Q: How does a small helical binder cover a patch of exposed aromatic and aliphatic side chains while accommodating the charges around its rim? That is the problem posed by this site on a DUF924 domain-containing protein from Pseudomonadota.

The target sequence is: MKIAPRDIIDYWYSDRIRACWFSSTPELDREIYNQFAQIWRDASEGRLDGWCDTPEGCLALVILLDQFPRNMFRGKAKSFSTGTQAIAIVRLAIKRGFDKKIDAEQLSFLYLPFMHSENEADKLWVINIDHTTYKEGNY

The starting 75-residue minibinder is: MTLKELKKYLKILTNYNKLKVYKNKKKRKKGKKEAIKIYKKVKKAVIKGEESKKVAEKIYEAAFNFLVIAKKLDQ

The predicted pose of the binder on its target:
């Protein structure tokens, strides 16, 4: 069965899965491994680079490369192995204006690799939650 | 900061990430203030232990996810 960008997005944003985004369970980790480990390997080796031609494809690829390894390879260095690749895709999506074509509710996971980046400019480009210079009171 | 306190903060942020909550403008405004306070408090706290550090990472992700959504919905 060929997995498309929409399949990854519909899975990740389904009510059942989004309820688990901030919870860690072995069952979810195993489920993601069983369904997506092969397509993650394909992505990691560049075979899905054509997905970068569309906003939906970029979002799916970022989720696949940044989020799914954290579930599939929890506790291992491999969980971070495709992080730099995901960051490059985020930069590409922004350069092409794709982030402006993605719904507000989906943008956080497109941008999330920047939060993980060692590059300060990437972190500053995204909403910087740790802005200590931000003035109190007007939220 | 204790694991129990961290789990409490994560639960609060998880609630703000629910569709019915962040779609409500009043709850979204309250949530933005609370998410920023929680993020700053956890970021500055001394956190010991593997499990506590994992929960703290989830707190950062939950706060980030909500604040990006809230900012975009507000312009």

A: The binder lays its third helix across the patch, while a loop reaches the charged rim. All structures and outcomes here are computed predictions, plausible but untested by measurement.

Q: The first trial combines binder edits I36->Y, F64->L and K72->W. I36 has no steady partner, F64 nestles among target S108, Y111, L112, M115 and V126, and K72 rests on target A104 and L107. Are these edits beneficial?

A: No, they are predicted to be highly detrimental. No reliable binding arrangement emerges. Leucine may underfill the space that phenylalanine occupies, but the three effects cannot be separated.

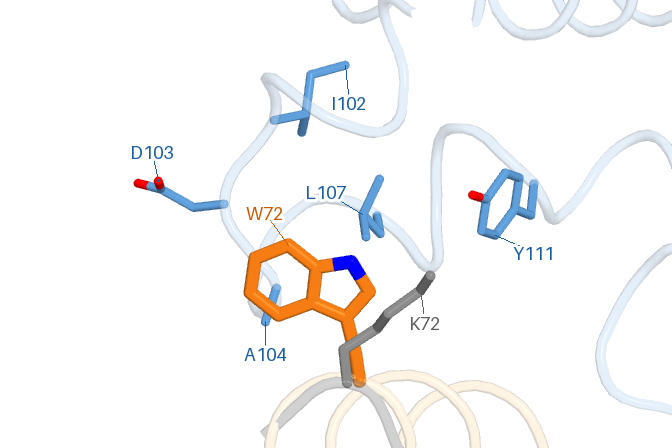
K72->W is overlaid on the earlier pose near target A104, L107 and Y111, with the old side chain gray, the new orange and target residues blue. Only one of the repeated predictions is pictured each time, with dashes for its possible hydrogen bonds; the description keeps to bonds found in a majority of the models.

Q: Next come A62->L, L67->V and L73->D. Binder A62 touches target F22, binder L67 has no regular contact, and binder L73 meets target A104. Is this variant an improvement?

A: No, it is a large predicted step backward. Its placement becomes uncertain, perhaps from crowding at target F22 or from putting a charge against target A104.

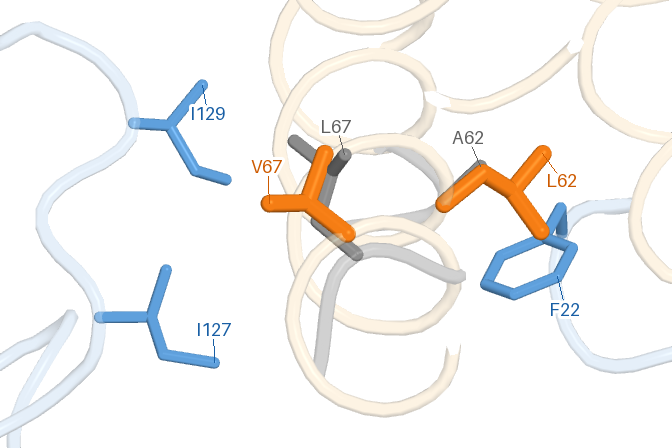
L67->V and A62->L are overlaid on the earlier pose near target F22, I127 and I129.

Q: What is your best estimate for Y39->M, A63->Y and K72->I together? Of these binder residues, only K72 has steady partners, target A104 and L107.

A: Binding weakens greatly, by this estimate. The binder finds no convincing position, leaving no contacts to show which edit is responsible.

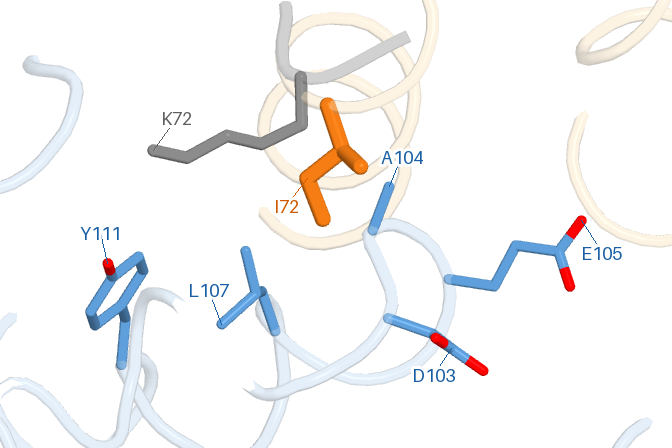
K72->I is overlaid on the earlier pose beside target A104, E105 and L107.

Q: Binder T14, in the first helix, grazes target F22. Does T14->Q reduce affinity?

A: No, predicted affinity seems steady. The longer glutamine lies against the ring, apparently to little advantage, and the edit is not kept.

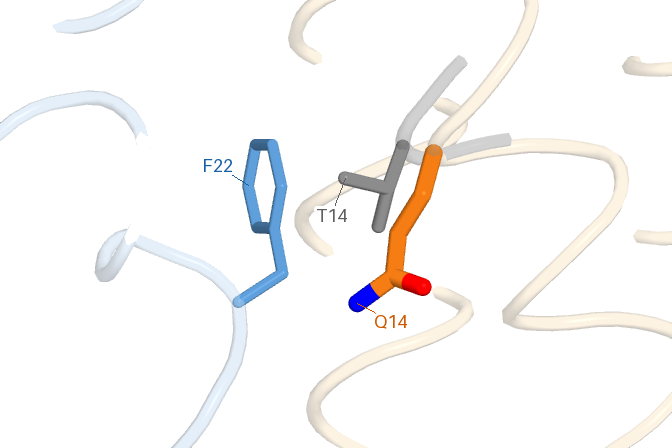
T14->Q is shown beside target F22.

Q: Binder L10, in the same helix, also skims target F22. Can L10->I be regarded as beneficial?

A: No, it is predicted to be inconsequential. The binder shifts and isoleucine meets the ring more fully, but extra contact here seems to add little. Leucine stays.

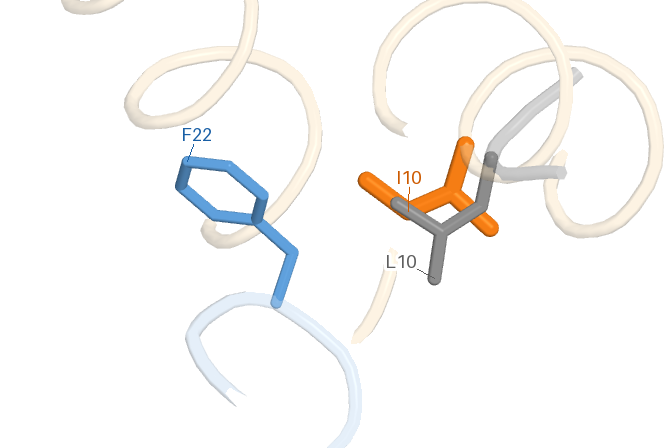
L10->I is shown next to target F22.

Q: Binder K20 sits in the loop without a lasting partner. Is K20->R an improvement?

A: Yes, a predicted improvement, and this becomes the working design. Arginine forms a salt bridge with target D15 and lies against target R18 despite their like charges, as flat guanidinium groups can. The binder also shifts: its K18 meets target A19, its I69 meets target A104, and its K71 hydrogen-bonds to the backbone of target I127. The gain may be spread among these contacts.

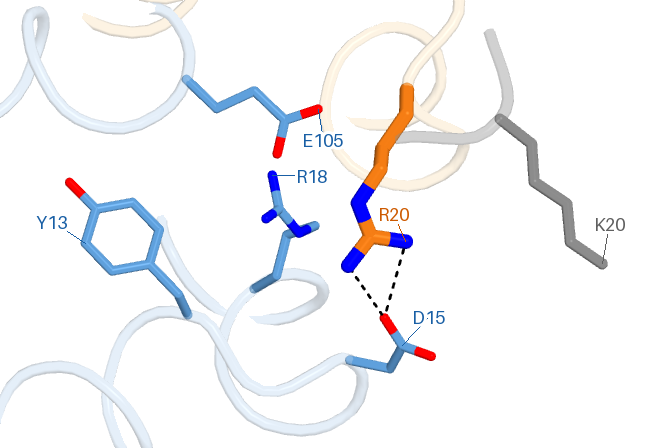
K20->R is shown near target D15, R18 and E105, with the old binder overlaid on the new pose.

Q: Would you estimate that K72->M alone strengthens, weakens or preserves binding? This third-helix lysine lies along target A104 and L107.

A: It weakens it sharply, by this estimate. No dependable complex appears. Methionine offers a similar reach without the charge, so the amino group may matter, although the packing contacts do not show why. That fits the earlier tryptophan and isoleucine variants too.

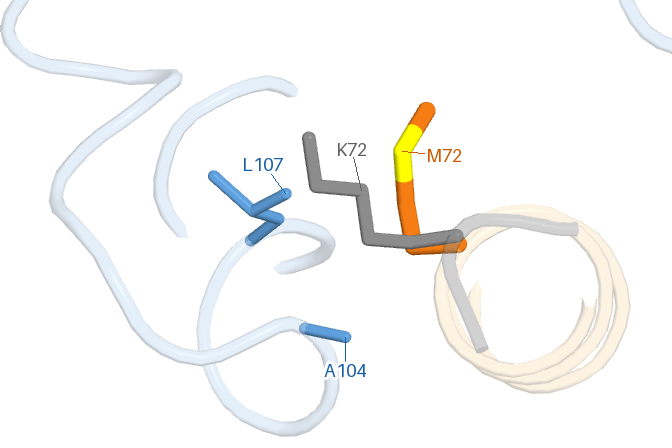
K72->M is shown with target A104 and L107.

Q: Now take Y22->E, K40->Q and F64->W. Binder Y22 hydrogen-bonds to target R18 and touches target E105, binder K40 brushes target T133, and binder F64 contacts target S108, Y111, L112, M115 and W125. Does the combination reduce affinity?

A: Yes, predicted affinity falls steeply. The binding arrangement is unresolved. Tryptophan may be too bulky, or glutamate may repel target E105, but neither edit is isolated.

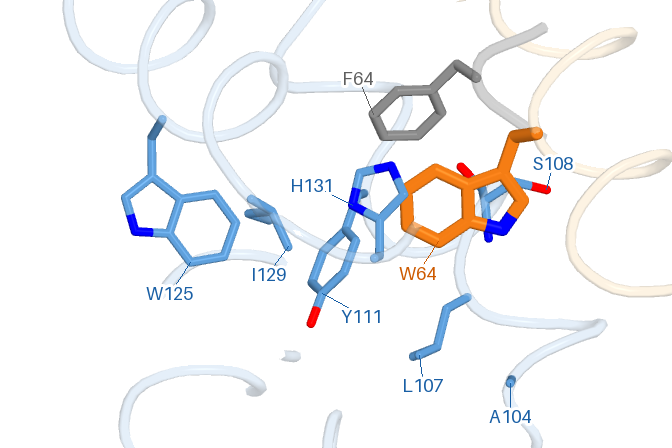
F64->W is shown among target L107, S108, Y111 and W125.

Q: Y22->F removes just the hydroxyl from that binder tyrosine beside target R18 and E105. Is it beneficial?

A: No, it is inconsequential in the prediction, so tyrosine stays. Phenylalanine makes no steady contact, binder R20 loses its salt bridge to target D15, and binder K18 leaves target A19. Binder L19 settles against target R18, which may compensate.

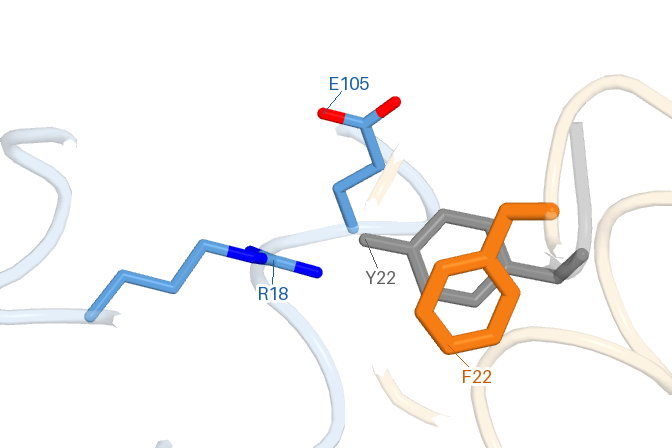
Binder edit Y22->F is shown with target R18 and E105.

Q: Binder A62 presents a methyl group to target F22. Does A62->G improve on the working design?

A: No, it is a major predicted setback. Glycine hardly reaches the ring and may also loosen the third helix. Alanine seems the right size, consistent with the earlier variant containing leucine here.

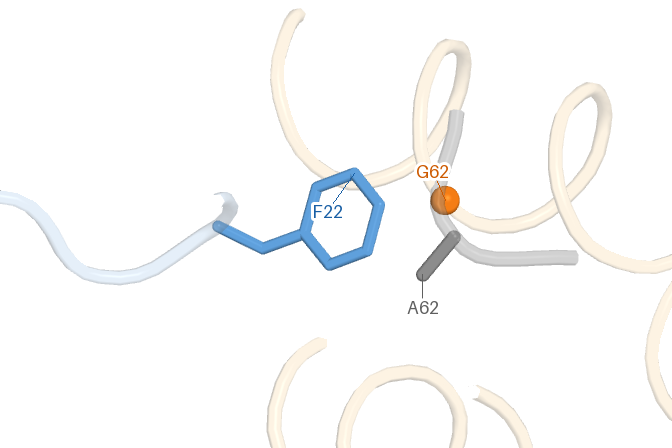
A62->G is shown beside target F22.

Q: Returning to binder Y22 and its partners, target R18 and E105, what is your estimate for Y22->Q?

A: Binding is expected to weaken greatly. Glutamine holds neither partner, the binder shifts, and its contacts with target D15 and A19 disappear. Phenylalanine loses those too without a penalty, so the aromatic ring may be what counts, perhaps by supporting the loop's shape.

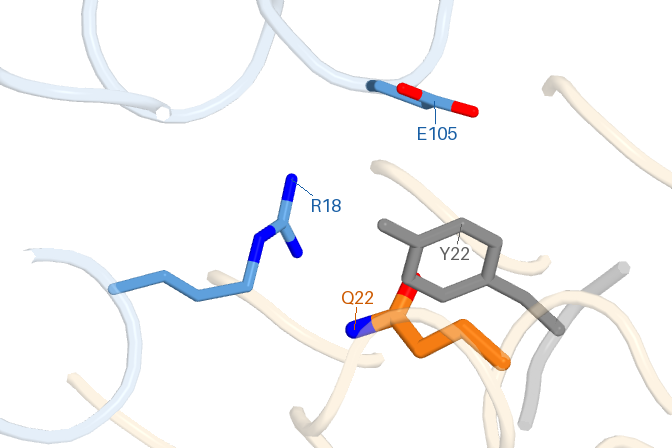
Y22->Q is shown near target R18 and E105.

Q: Binder Y60, in the third helix, only brushes target M115. Does Y60->I reduce affinity?

A: Yes, modelled affinity drops substantially. Isoleucine still brushes that methionine, but the binder moves and its loop loses hold of target D15 and A19. The local contact does not explain the loss; tyrosine may help to brace the binder's fold.

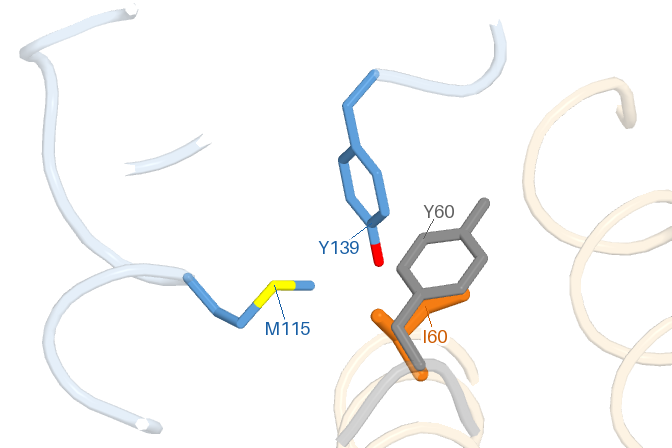
Y60->I is shown with target M115 and Y139.

Q: Binder N17, in the first helix, lightly touches target R18 and F22. Can N17->L be regarded as beneficial?

A: Yes, it is predicted to be beneficial, and it joins R20 in the working design. Leucine rests on target F22, with a backbone hydrogen bond to target R18. A nonpolar side chain probably suits that ring better than an amide does. Other contacts rearrange: binder Y22 gains a hydrogen bond to target E105 and binder V68 reaches target Y111, while binder K71 loses its bond to target I127.

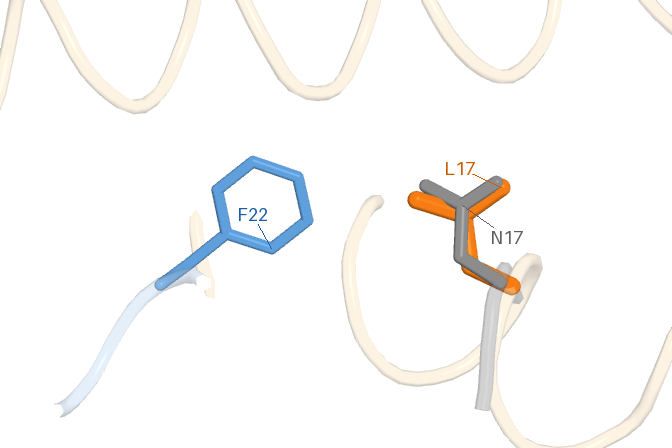
N17->L is shown next to target F22.

Q: Binder I69, in the third helix, sits against target A104 and E105. Is I69->M an improvement?

A: No, the prediction is a long step backward. Methionine keeps target E105 but loses target A104, suggesting that a compact, branched side chain fits better than a flexible one.

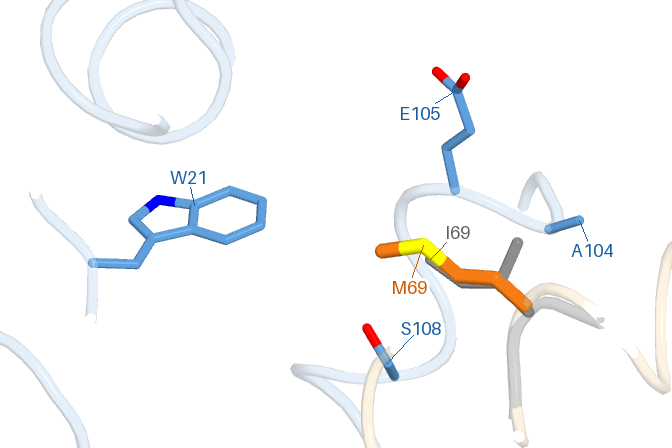
I69->M is shown among target W21, A104, E105 and S108.

Q: How would you estimate N65->V, K71->A and Q75->E together? Binder N65 touches and hydrogen-bonds to target S108, binder K71 skims target N128, I129, D130 and Y134, and the binder's terminal Q75 has no steady partner.

A: They strengthen binding, by this estimate, and all three enter the working design. Valine contacts target S108 and F109, with a backbone hydrogen bond to the serine, while binder A71 and E75 make no lasting contact. Added nonpolar packing is a plausible reason, though no single edit can take the credit.

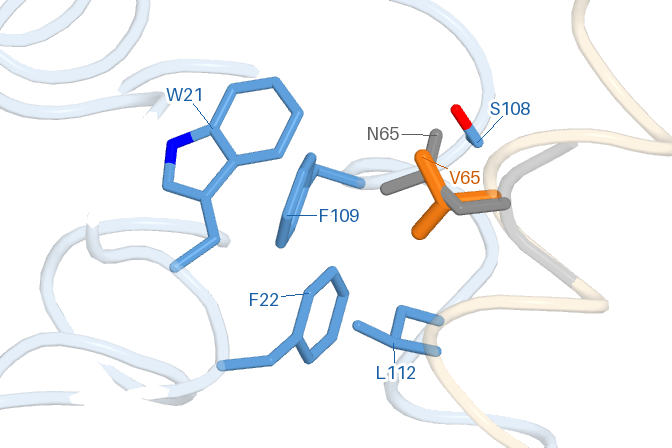
N65->V is shown among target F22, S108, F109 and L112.

Q: Binder Y39, in the second helix, has no regular contact with the target. Does Y39->E reduce affinity?

A: Yes, predicted affinity decreases greatly, so tyrosine stays. The binder can no longer be placed reliably. Interface contacts offer no explanation, but exchanging a ring for a charge may disturb packing between the binder's own helices.

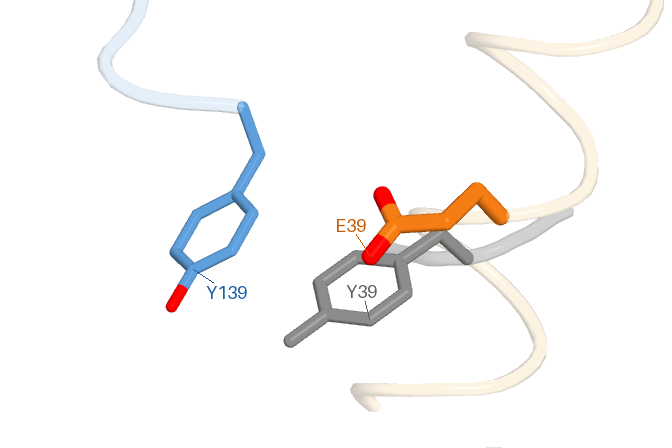
Y39->E is overlaid on the earlier pose near target Y139.

Q: Which design is best overall?

A: The one carrying N17->L, K20->R, N65->V, K71->A and Q75->E is predicted to bind far better than the start, with a confidently modelled interface.

Its sequence is: MTLKELKKYLKILTNYLKLRVYKNKKKRKKGKKEAIKIYKKVKKAVIKGEESKKVAEKIYEAAFVFLVIAAKLDE

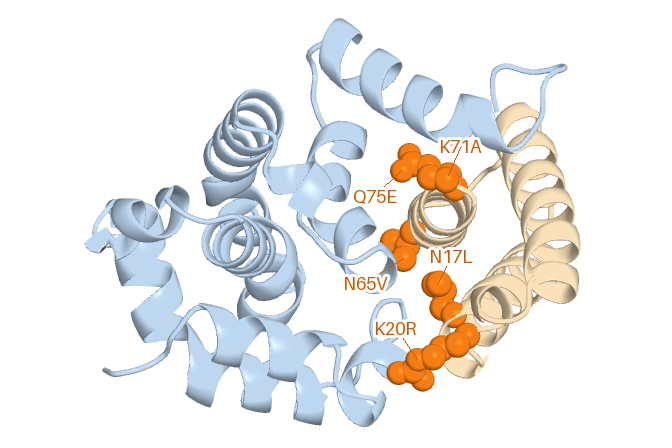
The whole final complex shows the target in pale blue and the binder in pale orange, with side chains that differ from the start as orange spheres.

Q: What does this target want from a binder?

A: The predictions favor a mostly nonpolar face on the third helix. Binder F64 sets a ring against target Y111, L112 and M115, while the binder's branched V65, V68 and I69 cover the stretch from target A104 to F109. Around target F22, they favor a small alanine at binder position 62 and leucine at 17.

At the rim, they favor arginine at binder position 20, pairing with target D15 and E105, an aromatic ring at 22, and lysine at 72. Binder E61 adds a salt bridge to target R70, though no trial tests it.

They argue against glycine at binder position 62, glutamine at 22, and methionine at 69 or 72. They also favor keeping binder Y39 and Y60, which appear to matter despite making little or no contact with the target.